Editing a minibinder against a Leptotrichia DeoR-type protein

The target is an HTH deoR-type domain-containing protein from Leptotrichia, or possibly one domain of it: METLEELQKNDLKVTDILTDKMTDKELQRLKILEEYFEKNNYIDNSEVQKILNVSDSTTRRFLNKLLKNEILEAVGEKKGRKYRMK

The starting design is a minibinder of 83 residues: HLHRLRRELKRIGRLVNEEIRKAGGKSRRYRWKFSIDFQLFLRKIDRLMKRAKSEKDREKIEKEMRKFLKEMKKLLKEYEKQQ

The site combines a hydrophobic surface, including target Leu18, Leu27, Leu30, Phe37, Ile71 and Met85, with the charged Asp11, Asp24, Lys31, Glu34 and Glu38. The binder's second helix lies across it from Arg28 to Arg47, while its first helix meets target Asp11, Val14 and Thr15. All structures and outcomes here are computed predictions, and no binding has been measured. Each trial edits the best binder so far, called the parent sequence.

1. Changing arginine 29 to leucine, arginine 31 to glycine, aspartate 37 to glutamine and glutamine 39 to asparagine is predicted to be damaging. Leu29 still rests against target Glu34, Glu38 and Met85, and Asn39 hydrogen-bonds to target Thr19. However, the salt bridges from position 29 to both glutamates and from position 37 to target Lys31 disappear. These losses probably matter, and glycine may also loosen the helix.

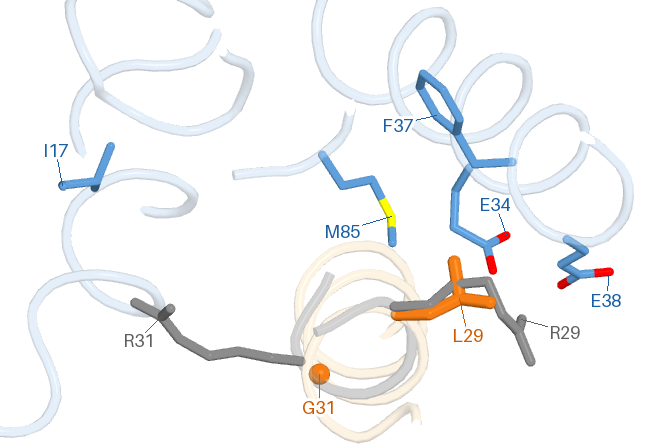
Arginine 29 to leucine and arginine 31 to glycine, with old side chains gray, new ones orange, and target residues including Glu34, Glu38 and Met85 blue. The close-ups each come from a single predicted structure, whose polar contacts are dashed; a bond that most other predictions lack is treated as absent in the text.

2. With asparagine 17 to tryptophan, glutamate 18 to isoleucine and aspartate 37 to tryptophan, the design comes out behind in the prediction. It has no reliable placement on the target. In the parent sequence these positions meet target Thr15, Val14 and Lys31 respectively, so added bulk and a forfeited salt bridge are plausible causes.

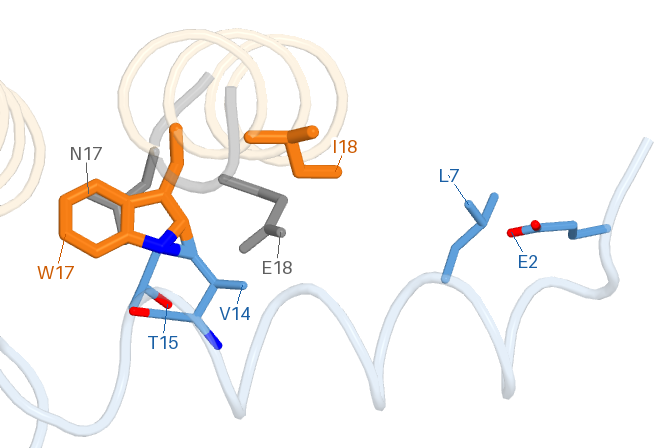
Asparagine 17 to tryptophan and glutamate 18 to isoleucine, with target Glu2, Val14 and Thr15.

3. Glutamate 18 to aspartate, lysine 33 to arginine and arginine 43 to lysine give a predicted loss. The binder shifts, and although Arg33 gains a salt bridge to target Glu34, Asp18 leaves target Val14 and Lys43 fails to pair with target Asp24. Every charge is conserved, which suggests that side-chain reach and shape also count.

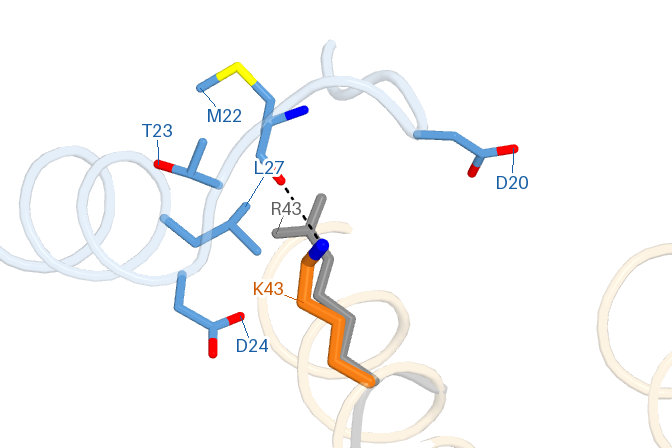
Arginine 43 to lysine, with target Met22, Asp24 and Leu27 and the old binder laid onto the new pose.

4. Glutamate 18 to arginine, arginine 28 to aspartate and isoleucine 36 to aspartate are predicted to be strongly deleterious. No dependable complex emerges. Ile36 ordinarily lies against target Leu30 and Lys31, where burying a carboxylate would probably be costly, and Asp28 may be too short to reach target Met85 and Lys86.

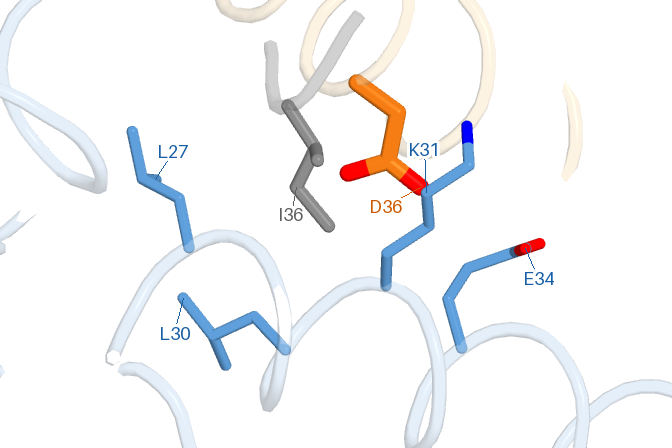
Isoleucine 36 to aspartate, overlaid on the parent's pose, with target Leu30 and Lys31.

5. A large predicted loss follows glutamate 18 to isoleucine, arginine 28 to methionine, arginine 29 to histidine and leucine 40 to asparagine. The binder's position becomes uncertain. Histidine, mostly uncharged, is unlikely to replace the salt bridges to target Glu34 and Glu38, and polar Asn40 seems a poor partner for target Leu27.

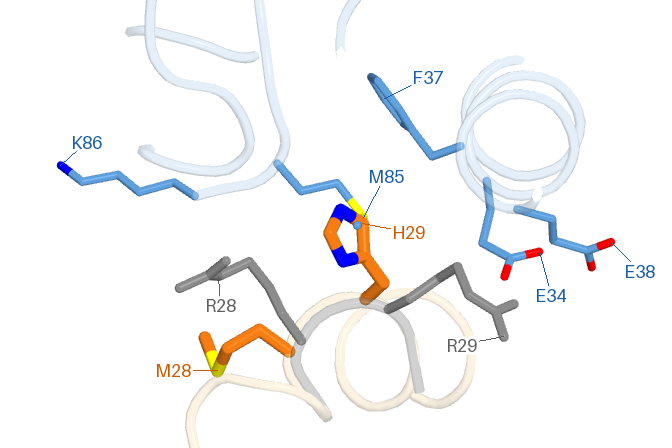
Arginine 29 to histidine and arginine 28 to methionine, overlaid on the parent's pose, with target Glu34, Glu38 and Met85.

6. Arginine 29 to tyrosine, isoleucine 36 to glutamate and aspartate 37 to valine are predicted to diminish binding greatly. The new contacts cannot be trusted, but the old ones suggest a double mismatch: a charge arrives beside hydrophobic target Leu30, while target Lys31, Glu34 and Glu38 lose their salt-bridge partners.

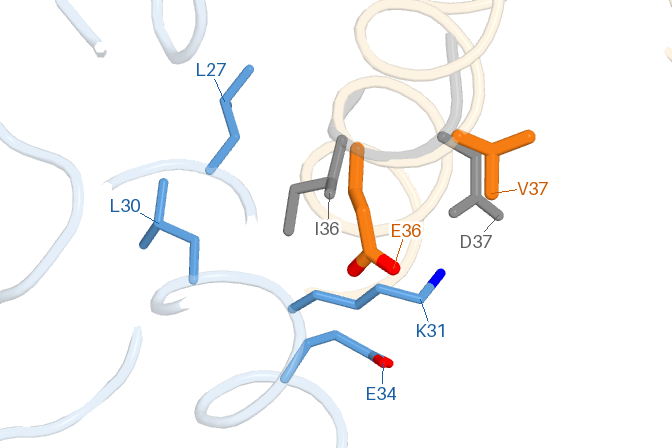
Isoleucine 36 to glutamate and aspartate 37 to valine, overlaid on the parent's pose, with target Leu30, Lys31 and Glu34.

7. Combining arginine 14 to asparagine, isoleucine 36 to aspartate and arginine 47 to phenylalanine puts the design far behind in the prediction. It finds no well-defined position. Aspartate again replaces a hydrophobic contact, although removing the arginines that pair with target Asp11 and Asp24 could contribute as well.

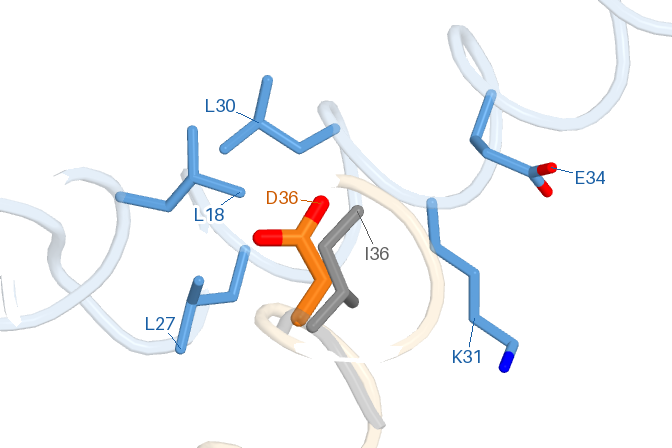
Isoleucine 36 to aspartate, overlaid on the parent's pose, with target Leu18, Leu27 and Leu30.

8. Arginine 28 to alanine, lysine 33 to asparagine, arginine 43 to glutamate and arginine 47 to glutamate are predicted to be severely damaging. The complex is unresolved. Four positive side chains are removed, and the two that paired with target Asp24 become negative, presumably turning attraction into repulsion.

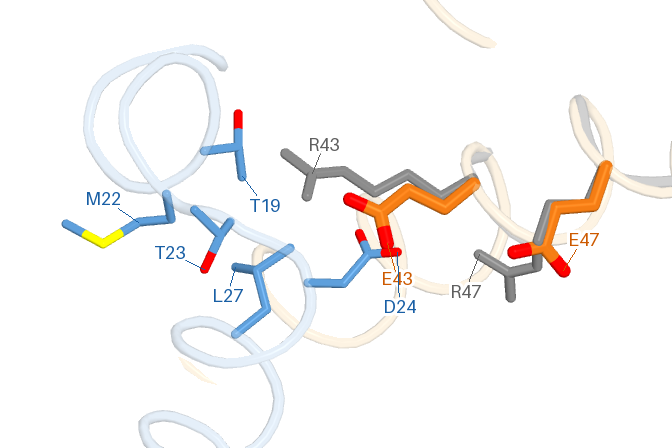
Arginines 43 and 47 to glutamate, overlaid on the parent's pose, with target Met22, Asp24 and Leu27.

9. Arginine 14 to leucine, arginine 29 to lysine, isoleucine 36 to tyrosine and aspartate 37 to leucine produce a large predicted loss. No convincing arrangement is found. Tyrosine may be too bulky for the space beside target Leu30, and the leucines cannot maintain salt bridges to target Asp11 and Lys31.

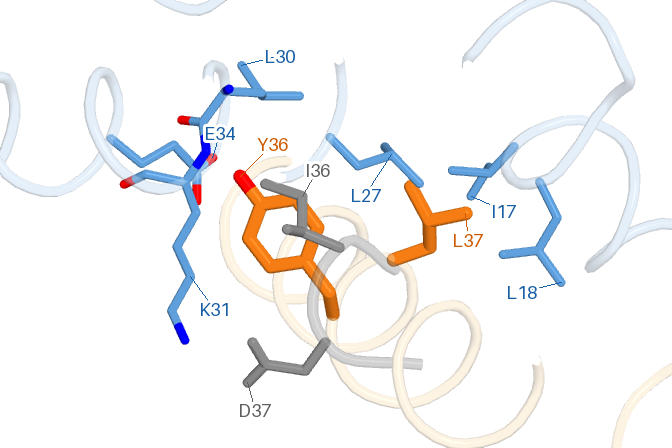
Isoleucine 36 to tyrosine and aspartate 37 to leucine, with target Leu27, Leu30 and Lys31.

10. After arginine 28 to glutamine, serine 35 to isoleucine and isoleucine 36 to tryptophan, the design comes out far behind in the prediction. Its placement is unreliable. Ser35 and Ile36 already touch target Leu18 and Leu30 respectively, so enlarging both may crowd the helix off this surface despite their hydrophobic replacements.

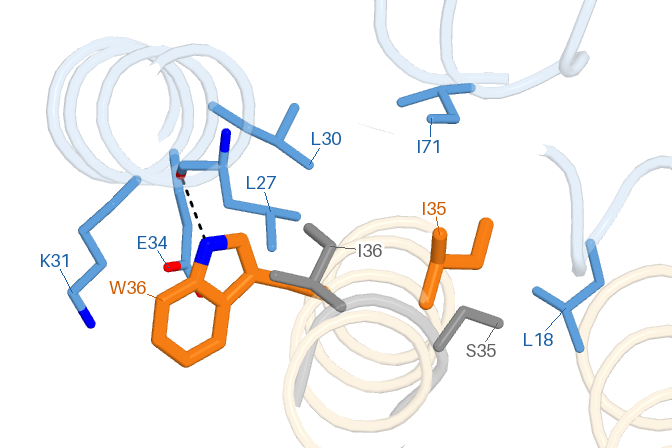
Isoleucine 36 to tryptophan and serine 35 to isoleucine, with target Leu18, Leu30 and Ile71.

11. Arginine 11 to alanine, arginine 14 to glutamine, arginine 29 to glycine and glutamate 59 to arginine are predicted to be deleterious. The binder moves, Gln14 gives up target Asp11 and Thr15, and Gly29 only grazes target Glu34 and Met85. Binder positions 11 and 59 make no persistent contact before or after, so the lost salt bridges are the likelier cause.

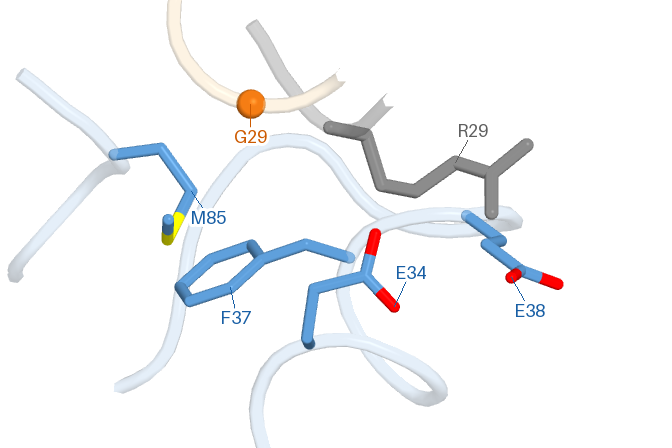
Arginine 29 to glycine, with target Glu34, Phe37, Glu38 and Met85.

12. Arginine 14 to alanine, leucine 40 to valine and arginine 43 to methionine are predicted to diminish binding sharply. The resulting geometry is uncertain. Methionine cannot reproduce the salt bridge to target Asp24 or arginine's hydrogen bonding to the backbone of target Met22. Shorter side chains at 14 and 40 may also withdraw from target Asp11 and Leu27.

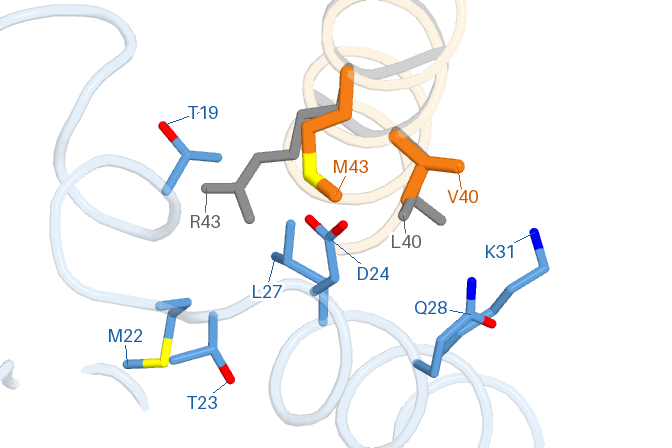
Arginine 43 to methionine and leucine 40 to valine, overlaid on the parent's pose, with target Met22, Asp24 and Leu27.

13. A predicted loss accompanies arginine 14 to alanine, arginine 29 to asparagine and lysine 33 to glutamine. The binder cannot be located with confidence. All three edits remove positive charge facing target Asp11, Glu34 or Glu38, which probably weakens the electrostatic match.

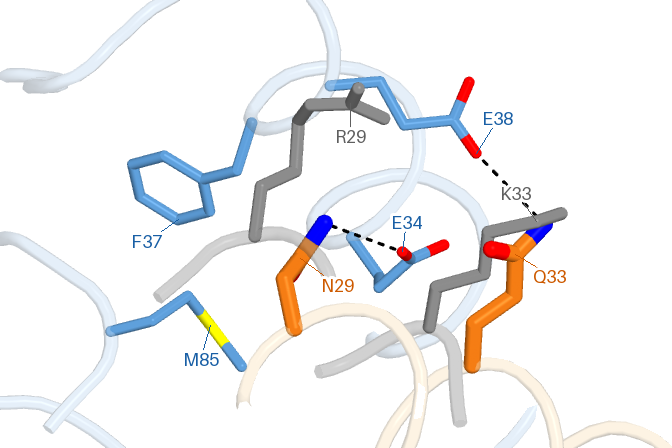
Arginine 29 to asparagine and lysine 33 to glutamine, with target Glu34 and Glu38.

14. Arginine 14 to glycine, arginine 29 to glutamine, arginine 31 to histidine and arginine 43 to aspartate are predicted to be highly damaging. No trustworthy interface remains. Arg31 only brushes target Leu18 in the parent sequence, so the other arginines, all in salt bridges, are probably missed more. Asp43 may also repel target Asp24.

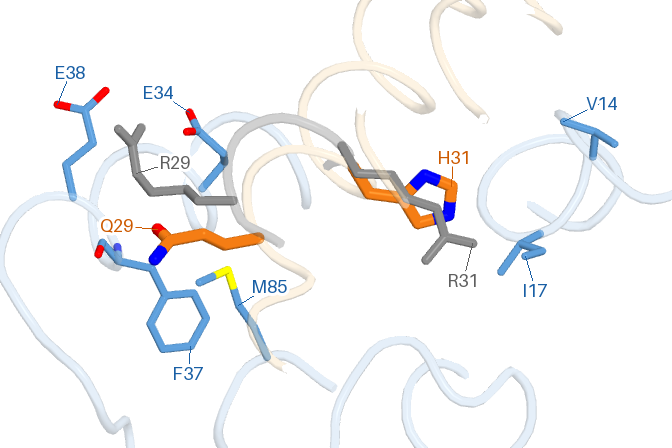
Arginine 29 to glutamine and arginine 31 to histidine, overlaid on the parent's pose, with target Ile17, Glu34 and Glu38.

15. Arginine 11 to glutamine, asparagine 17 to threonine, glutamate 18 to tryptophan and isoleucine 36 to aspartate bring a large predicted loss. The binding mode is undetermined. A charge beside target Leu30 is again a likely cause, though the first-helix edits near target Val14 and Thr15 cannot be excluded.

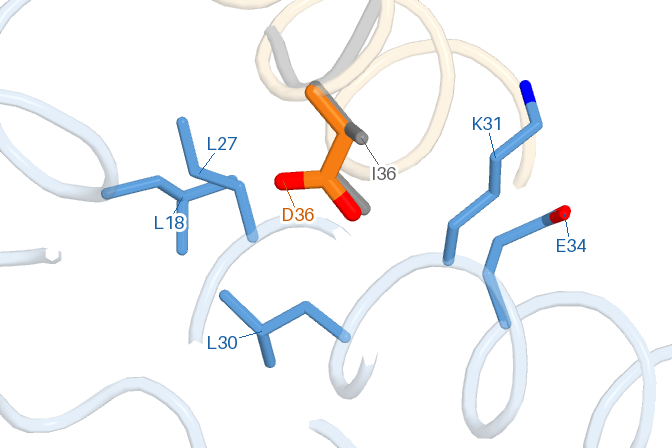
Isoleucine 36 to aspartate, overlaid on the parent's pose, with target Leu30, Lys31 and Glu34.

16. With arginine 28 to leucine, serine 35 to valine, aspartate 37 to threonine and glutamine 39 to leucine, the design falls behind in the prediction. Its contacts are uncertain. Threonine cannot keep the salt bridge to target Lys31, and two new beta-branched residues may weaken the helix. The starting design remains the parent sequence.

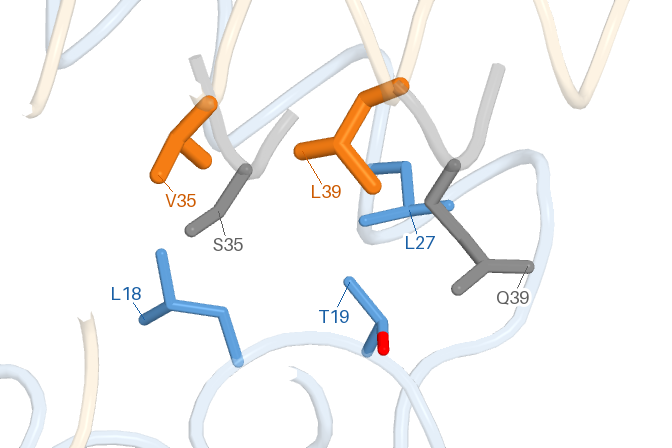
Glutamine 39 to leucine and serine 35 to valine, with target Leu18, Thr19 and Leu27.

17. Histidine 3 to leucine, asparagine 17 to aspartate and serine 35 to glutamine are predicted to be advantageous, and all are carried forward. Whereas His3 has no lasting contact, Leu3 meets target Thr3, Leu4 and Leu7 as the binder shifts. Binder Arg6 joins it against both leucines and forms a salt bridge with target Asp11. Position 35 moves from target Leu18 to Ile17, which binder Asp17 only skims, and binder Trp32 loses target Leu30 and Leu33. The new hydrophobic patch may outweigh such losses, but no edit is tested alone.

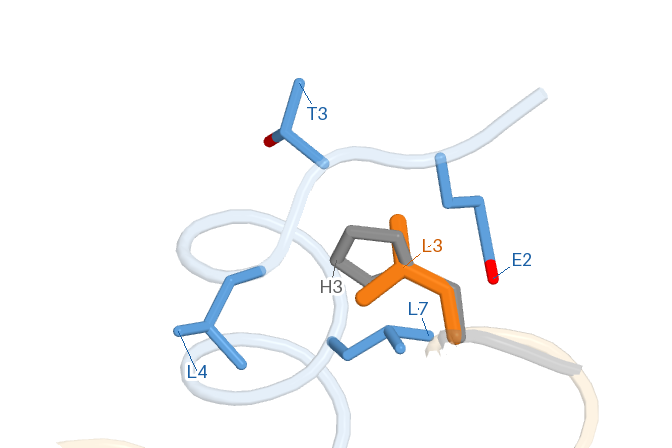
Histidine 3 to leucine, with target Thr3, Leu4 and Leu7 and the old binder laid onto the new pose.

18. Histidine 1 to asparagine, arginine 14 to asparagine, alanine 23 to valine and leucine 42 to lysine are predicted to boost binding greatly, and all are kept. Arg14 has no stable partner in this parent sequence, whereas Asn14 hydrogen-bonds to target Lys13. The binder shifts again: its Val16 meets target Thr15, and its Asp17 contacts target Lys13 and hydrogen-bonds to the backbone of target Val14. Binder Leu3 meanwhile leaves target Thr3 and Leu7. A closer fit to the target loop may explain the gain. Asn1, Val23 and Lys42 do not steadily touch the target, so contacts leave their roles unexplained.

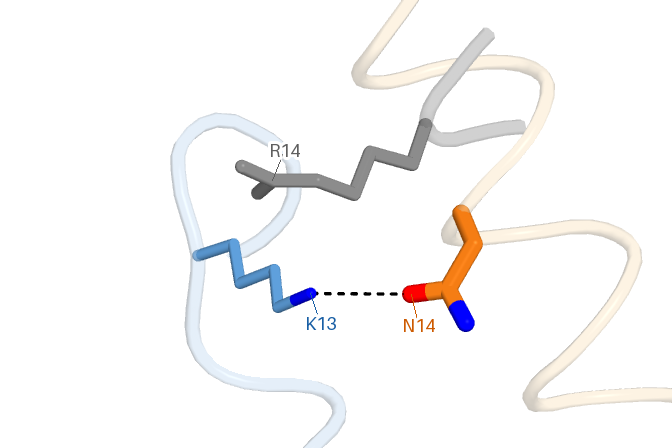
Arginine 14 to asparagine, with target Lys13 and the old binder laid onto the new pose.

The best design carries the edits of trials 17 and 18 and comes out far ahead of the start, with a confidently predicted interface: NLLRLRRELKRIGNLVDEEIRKVGGKSRRYRWKFQIDFQLFKRKIDRLMKRAKSEKDREKIEKEMRKFLKEMKKLLKEYEKQQ

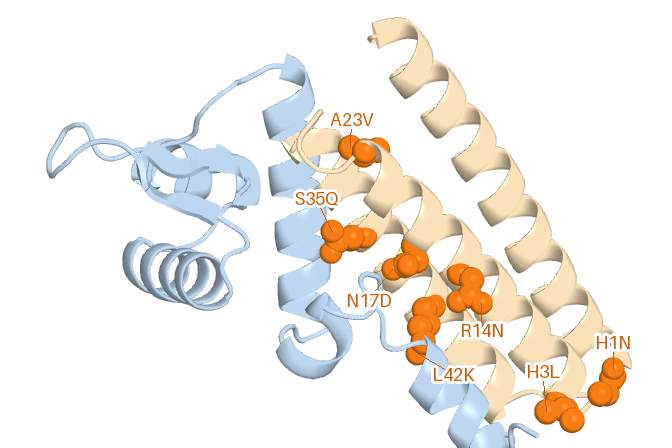
The whole final complex, with the target pale blue, the binder pale orange and side chains that differ from the start as orange spheres.

The predictions favor a helix with a hydrophobic center. Binder Trp32, never edited, lies against target Leu18, Ile71 and Met85, while binder Ile36 and Leu40 cover target Leu27, Leu30 and Lys31. Position 36 appears to need a medium-sized aliphatic side chain, since every variant with an acid or an aromatic there fares far worse, though always alongside other edits.

Around this center, the predictions favor matched charges: binder Arg43 and Arg47 for target Asp24, binder Asp37 for target Lys31, and binder Lys33 for target Glu34. Arg43 also hydrogen-bonds to the target backbone, as binder Gln39 does to target Thr19. Binder Arg28 and Arg29 seem worth retaining, the former against target Met85 and Lys86, the latter against target Phe37 and Glu38, although its salt bridges are absent from the final complex. On the first helix, short polar Asn14 and Asp17 with hydrophobic Val16 and Ile20 suit the target loop from Lys13 to Thr15. The changes to avoid, on these predictions, are charging or overfilling the hydrophobic center and removing or reversing the paired charges of the second helix.